Client: The target is a YcxB-like protein domain-containing protein from Betaproteobacteria.

Target sequence: MSNKLFSLKQDKQGLVWDLMLYIPTVVALFGLSASFWFQKNPYLSYLLLFLGSFFTLAGTNRILKTRLMILPTSPVSLEVNNAGNQVGIKLKNGKTVELIKQVKFFRDLSGKSIGLSGLDGTGRLQQYVLHKGQFLTEKDYESLTKLFIKS

Starting minibinder: MYLPFIVLIAILIVIKAEENGGGKGLSPKEKKILKKAKKIMSVAMEMMDKFFKLLAERGKSGSIEDIMEVIDEVDFEMEKKVNEILSD

Predicted complex (target, then binder):
Amino acid sequence: MSNKLFSLKQDKQGLVWDLMLYIPTVVALFGLSASFWFQKNPYLSYLLLFLGSFFTLAGTNRILKTRLMILPTSPVSLEVNNAGNQVGIKLKNGKTVELIKQVKFFRDLSGKSIGLSGLDGTGRLQQYVLHKGQFLTEKDYESLTKLFIKS
Amino acid sequence: MYLPFIVLIAILIVIKAEENGGGKGLSPKEKKILKKAKKIMSVAMEMMDKFFKLLAERGKSGSIEDIMEVIDEVDFEMEKKVNEILSD
């Protein structure tokens, strides 16, 4: 059995793009929330406040976990079988997460990120986002996406 | 994917359409874009509801790890749903 191993690195260029888009977007969400606070549809203001706060927290966590890879739970490598239905994920803290059932992925419209999900050995759903710039070569990223597309 | 930006743009499209009478005078292409924007805004509302439900279920311990797990799960699901809408 030959599994494909993919080592991951920090994506500093992607980090710059994240900051350039996330910060103005979050500021705009909060600004719009304030703009609608006293208007006739305050639910929209509440939704905008939630989204601004949520994306601040989620964006910070995603950047720390995947772009900078400084969290203990940051993925540092993947091992995927040829069928694309079993994935071993090694974390920075030394732990390994095995996705053995219901392995699914989606590719974003830009083609620069993939979302990976599956059940581990205890039946718990595990979810990971991986960025093109985290792969050592673009060929590694394309190889991985081809495995998931064929599966 | 730049999920916060896409969600912001969708909400702005919906706001603009409501200012202009809810989509009157739009071309068929513009109506399709508005329909997708409304779906994305609906996902955002659904994810807000889901977030607070999951937080109530899992966050009683007060553990930061449990709270961040809820954030990550909702973030992943929202991105998946928005990507499906845009890929239609």
């Amino acid at each position: 059995m030959s599994n494909k191993l993919f080592s991951l690195k920090q994506d500093k260029q992607g980090l710059v793009w994240d900051l350039m888009l996330y910060i103005p977007t979050v500021v705009a969400l909060f600004g719009l929330s304030a703009s609608f606070w006293f208007q006739k549809n305050p639910y929209l203001s509440y939704l905008l406040l939630f989204l601004g706060s949520f994306f601040t927290l989620a964006g910070t966590n995603r950047i720390l976990k995947t772009r900078l890879m400084i969290l203990p739970t940051s993925p540092v490598s993947l091992e995927v079988n040829n069928a694309g239905n079993q994935v071993g994920i090694k974390l920075k803290n030394g732990k390994t997460v095995e996705l053995i059932k219901q392995v699914k992925f989606f590719r974003d419209l830009s083609g620069k990120s993939i979302g990976l999900s599956g059940l581990d050995g205890t039946g718990r759903l595990q979810q990971y986002v991986l960025h093109k710039g985290q792969f050592l070569t673009e060929k590694d990223y394309e190889s991985l996406t081809k495995l998931f597309i064929k599966s | 994917m730049y999920l916060p930006f896409i969600v912001l743009i969708a909400i702005l499209i919906v706001i603009k359409a409501e200012e202009n009478g809810g989509g009157k005078g739009l071309s068929p292409k513009e109506k399709k874009i508005l329909k997708k924007a409304k779906k994305i805004m609906s996902v955002a509302m659904e994810m807000m509801d889901k977030f607070f439900k999951l937080l109530a279920e899992r966050g009683k311990s007060g553990s930061i790890e449990d709270i961040m797990e809820v954030i990550d799960e909702v973030d992943f699901e929202m991105e998946k749903k928005v990507n499906e809408i845009l890929s239609d």

Consultant: All structures and binding effects here are computed predictions, not measurements.

Client: My claim is that the binder mutation S61D improves on the starting parent. Agree or disagree?

Consultant: Disagree; predicted binding is about equal. Neither serine nor aspartate at this loop position makes lasting contact with the target. The parent stays.

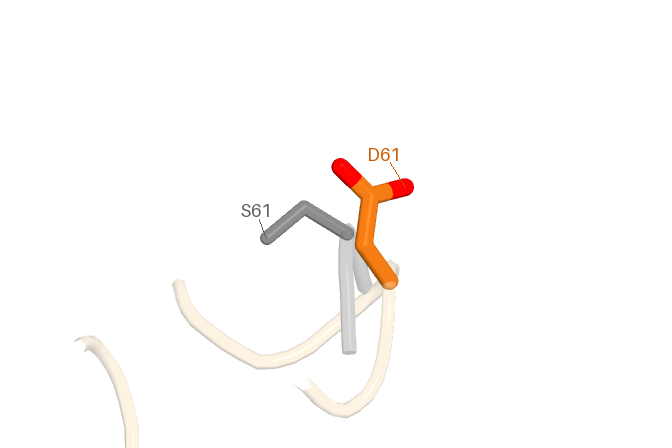
S61D, with no target residue near enough to draw; close-ups show old side chains in gray, new ones in orange and target residues in blue. Only one of the repeated predictions is pictured each time, with dashes for its possible hydrogen bonds; the description keeps to bonds found in a majority of the models.

Client: Can you tell me whether F5Y, L8S, I11L and A44P together improve or worsen binding?

Consultant: Neither; the prediction looks neutral, so they aren't kept. In helix 1, serine gives up most of L8's packing against target T25, A28 and L29. Position 11 still meets target L48, and position 5 still grazes target T25. In helix 2, P44 only brushes target L51. New contacts from binder M1 to target F106, S113 and I114 may compensate.

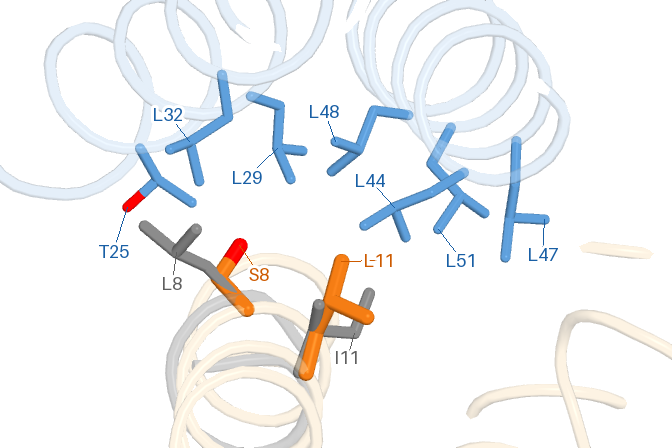
L8S and I11L near target T25, L29 and L48.

Client: Does the candidate with I6V, M45E, M48Q and E69D bind less well than the parent?

Consultant: No, it is predicted to bind just as well, and the parent stays. The polar replacements at 45 and 48 lose target Y43 but still lie against target L47, with Q48 also retaining target F50. Their methylene groups probably stand in for methionine's. Positions 6 and 69 remain off the interface.

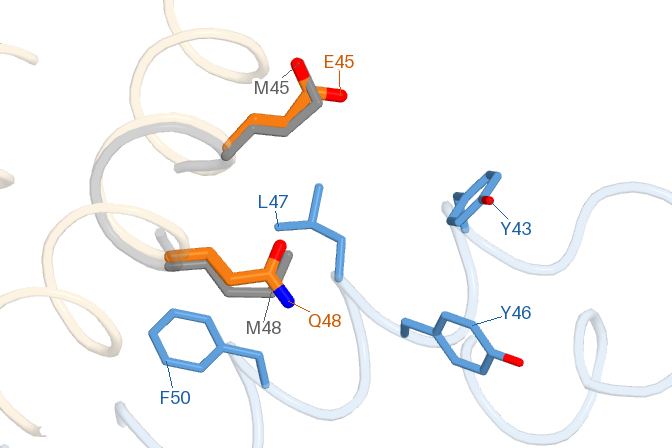
M48Q and M45E beside target Y43, L47 and F50.

Client: Does binding get worse or better with F51W, I71E, F76T and S87M?

Consultant: Worse, the prediction suggests. In helix 3, F76 spreads across target strand residues F106, G115, L116, S117, Q127 and V129, and the small threonine holds none of them. E71 brings a charge against target F54 and L57, though it hydrogen-bonds to the backbone of target A58. W51 keeps its aromatic partners, while position 87 loses a glancing contact. Losing F76 is a plausible cause, but it isn't tested alone.

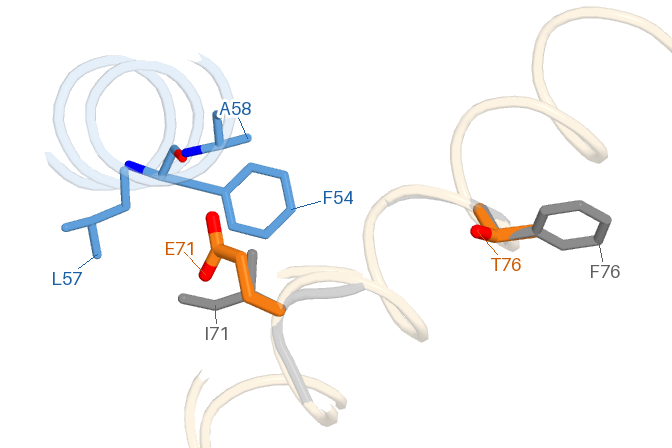
F76T and I71E with target F54, L57 and A58, the old binder overlaid on the new pose.

Client: Classify binding after K60P as increased, decreased or unchanged.

Consultant: Unchanged, as modelled. This loop residue doesn't engage the target before or after, and the loop seems to accommodate proline. The starting design remains the parent.

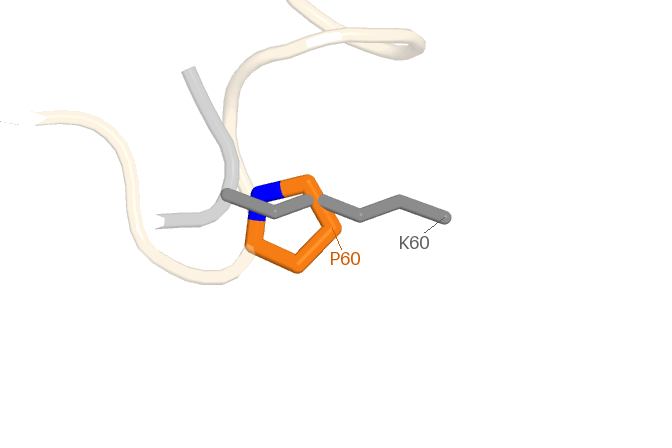
K60P, with no target residue close enough to show.

Client: Would the binder bind better or worse after M1Q, P4F, I15S and N83Y?

Consultant: Far worse, by prediction. Residue 1 loses its backbone hydrogen bonds to target D108 and S113 and moves to target D18. F4 keeps proline's partners, yet binder V7 loses target F55 and binder L8 loses target T25 and A28, suggesting that helix 1 shifts. S15 gives up packing against target F36 and L44, and Y83 trades target F106 and D108 for L109. The blame can't be assigned to one mutation.

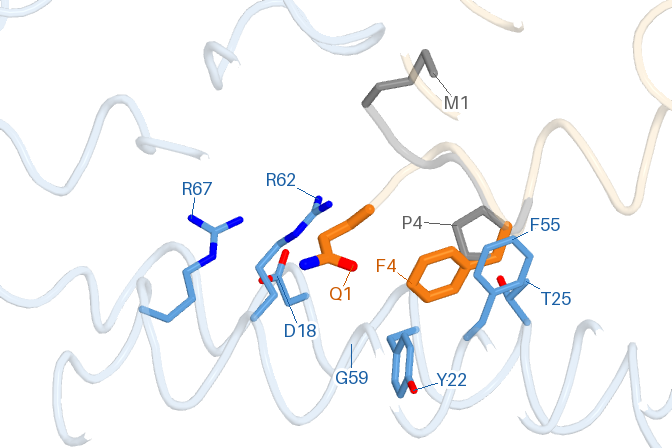
M1Q and P4F near target D18, Y22, T25 and F55, the old binder overlaid on the new pose.

Client: I claim F51Y is a better binder than the parent. Agree or disagree?

Consultant: Disagree; computed binding is about equal, and it isn't kept. Either ring on helix 2 rests against target F50 and F54, so the hydroxyl appears to add little.

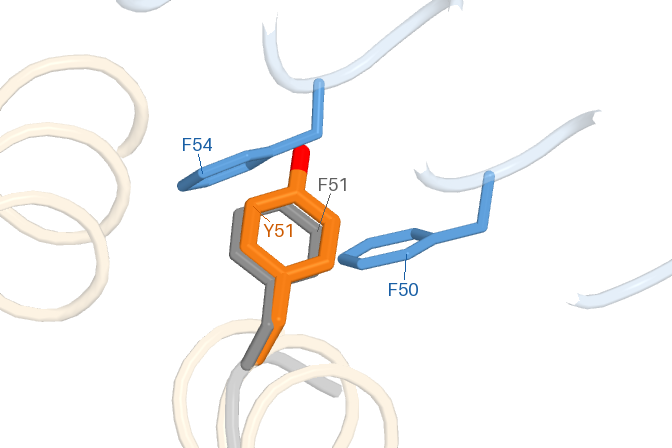
F51Y beside target F50 and F54.

Client: Does I11M improve or worsen binding?

Consultant: Neither; it is predicted to be neutral. The longer, flexible methionine keeps target L48 and also reaches target L47, while binder Y2 gains a hydrogen bond to target D18. The added contacts bring no evident benefit, so the parent stands.

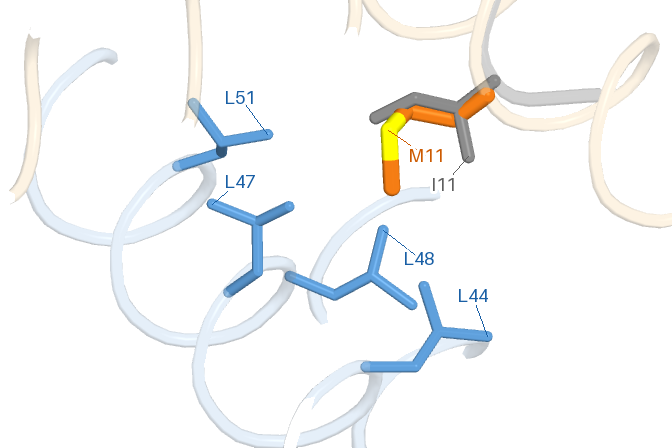
I11M among target L44, L47, L48 and L51.

Client: Does the candidate with M1K, M48F, F52Y and E79L bind less well?

Consultant: Yes, far less well in the prediction. K1 loses the backbone hydrogen bonds to target D108 and S113 and sits near target K112, where like charges may repel. Y52 loses target F50, although F48 adds target Y46. In helix 3, L79 still meets target F106 but cannot form glutamate's salt bridge with target R62. Any of these changes could contribute.

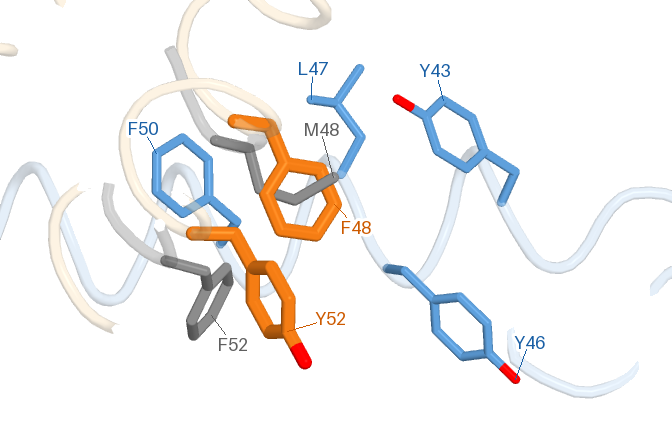
M48F and F52Y with target Y43, Y46, L47 and F50.

Client: Can you tell me whether binding gets worse or better with L3P?

Consultant: Better, according to the prediction, and this becomes the parent. Leucine lies against target F55, whereas proline has no lasting contact, so the contacts don't explain the gain. Proline often suits a helix's first turn and may steady the start of helix 1.

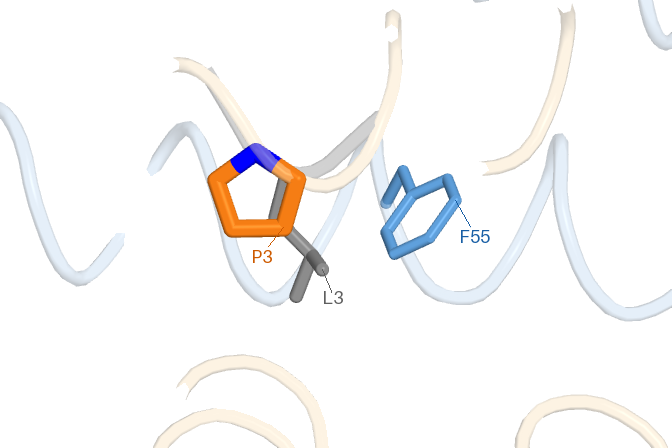
L3P near target F55.

Client: How would you classify binding after P4M, L8Q, F52Q and M68V: increased, decreased or unchanged?

Consultant: Sharply decreased, as computed. Q52 loses the aromatic contact with target F50. Q8 loses target A28 and places an amide against target L29, while the shorter V68 only grazes target N61. M4 keeps target Y22 and F55 and adds T25, but lacks proline's rigidity. Since serine is tolerated at 8 in an earlier candidate, polarity there is unlikely to be the whole explanation.

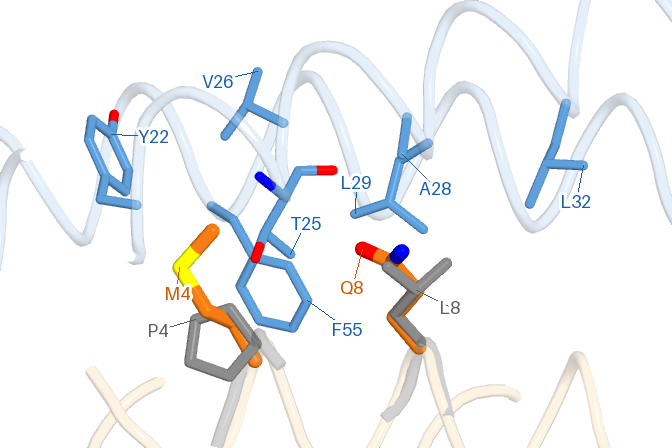
P4M and L8Q near target Y22, T25, A28, L29 and F55.

Client: Would binding be better or worse after M1Y, L8V, D75K and S87Y?

Consultant: It is expected to be much worse. D75K replaces a salt bridge to target R62 with a neighbouring positive charge, probably a costly reversal. Next door, binder F76 loses target L116, S117 and V129. Y1 lies against target R62 and D108 without the former backbone hydrogen bond, V8 retains only target L29, and Y87 settles against target L109. The charge reversal isn't isolated from these changes.

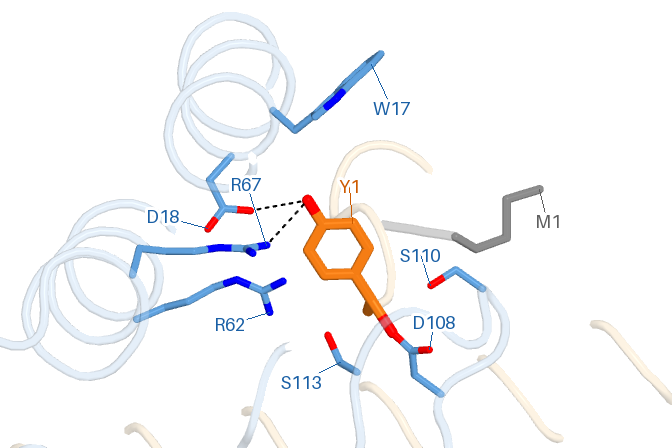
M1Y near target R62 and D108, the old binder overlaid on the new pose.

Client: Suppose I claim that M1S, M48Q, F51Y and E79M together beat the parent. Agree or disagree?

Consultant: Agree, this candidate is predicted to bind better, and all four join L3P in the parent. S1 keeps the backbone hydrogen bond to target D108 and adds one to target S110. M79 gives up the salt bridge with target R62, but removes a negative charge near target D108 and reaches target V129 as well as F106. Q48 and Y51 both appear in earlier neutral candidates, which points toward positions 1 and 79 without separating them.

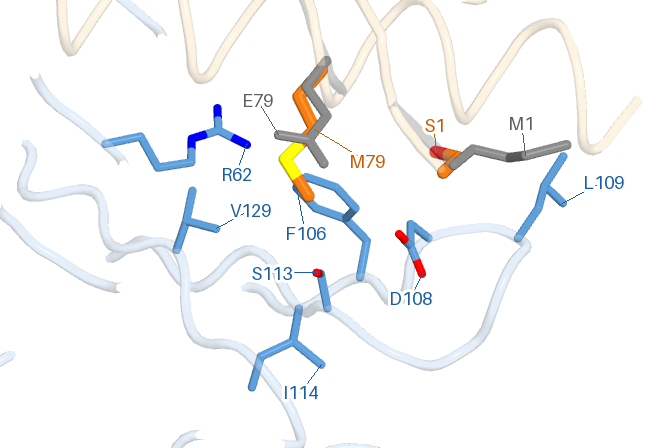
E79M and M1S with target R62, F106, D108 and V129.

Client: Do S1T, Y2T, M47V and M79S improve or worsen binding?

Consultant: They worsen predicted binding. T1 exchanges the bonds to target D108 and S110 for one to target R62, and T2 loses tyrosine's contacts with target D18 and L21. S79 seems too short to cover target F106 and V129. V47 gains packing against target F50, apparently too little to compensate.

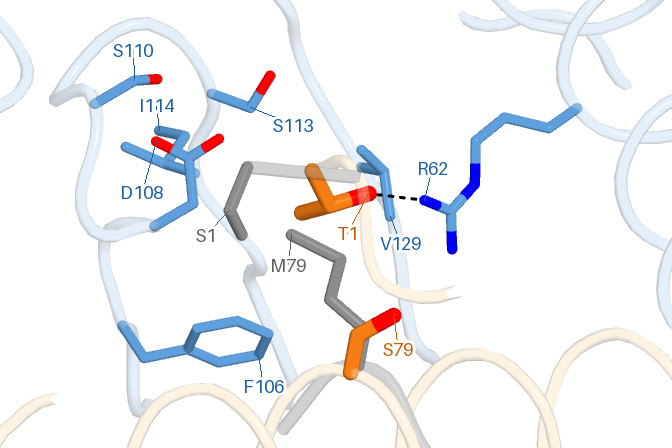
S1T and M79S near target R62, F106, D108, S110 and V129.

Client: Does the I64F candidate bind less well than the parent?

Consultant: No, just as well in the prediction. Neither side chain at this helix 3 position engages the target, so the ring has no evident partner. It isn't kept.

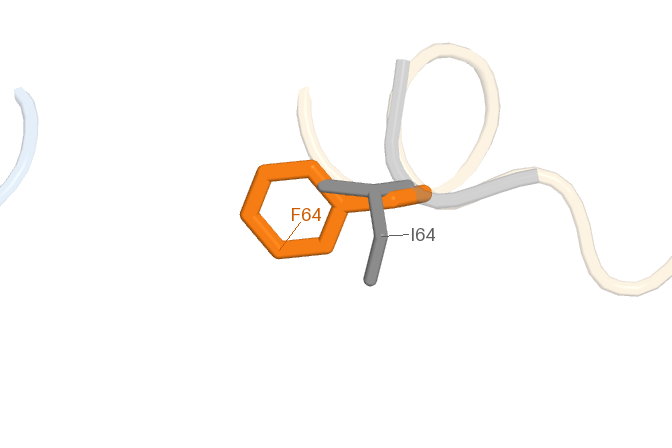
I64F, with no target residue within drawing range.

Client: Does binding get worse or better with Y2R, I71M, F76L and L86R?

Consultant: Worse, as modelled. Although still hydrophobic, L76 reaches only target F106 and Q127 within the broad patch that phenylalanine covers. R2 loses target D18, and R86 merely brushes target L109, while M71 adds target F54. This again suggests that the ring at 76 matters, though other mutations accompany its loss.

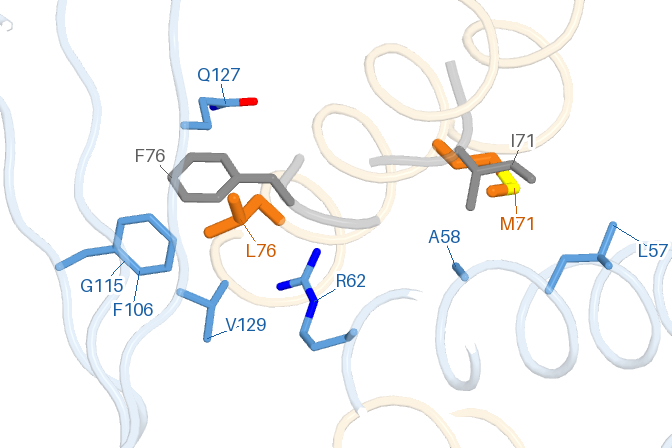
F76L and I71M with target L57, A58, F106, Q127 and V129.

Client: Which design comes out best overall?

Consultant: The one carrying M1S, L3P, M48Q, F51Y and E79M. It has a confidently modelled interface and is predicted to bind far better than the start.

Final sequence: SYPPFIVLIAILIVIKAEENGGGKGLSPKEKKILKKAKKIMSVAMEMQDKYFKLLAERGKSGSIEDIMEVIDEVDFEMMKKVNEILSD

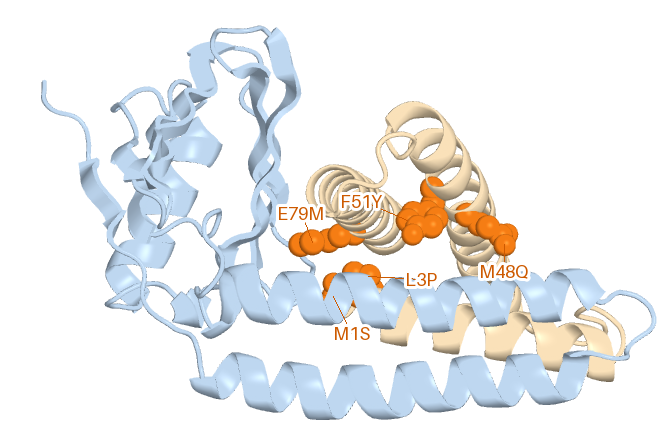
The final complex, with the target in pale blue, the binder in pale orange and side chains that differ from the start as orange spheres.

Client: What does this target want from a binder?

Consultant: The predictions favor broad hydrophobic coverage of its helices. Binder P4, V7, L8, I11, L12 and I15 supply one face, and aromatic rings at 51 and 52 meet target F50. On the target's strands, they favor phenylalanine at 76 and methionine at 79. Acidic binder residues 72 and 75 pair with target K65 and R62. At the N-terminus, serine at 1 appears to suit the target loop around D108, and proline at 3 is the only mutation predicted to help on its own.

Avoid a positive charge at 75, smaller side chains at 76, serine at 79, and replacing P4 or F52, bearing in mind that each warning comes from combined mutations. The changes at binder positions 60, 61 and 64, away from the interface, make little predicted difference.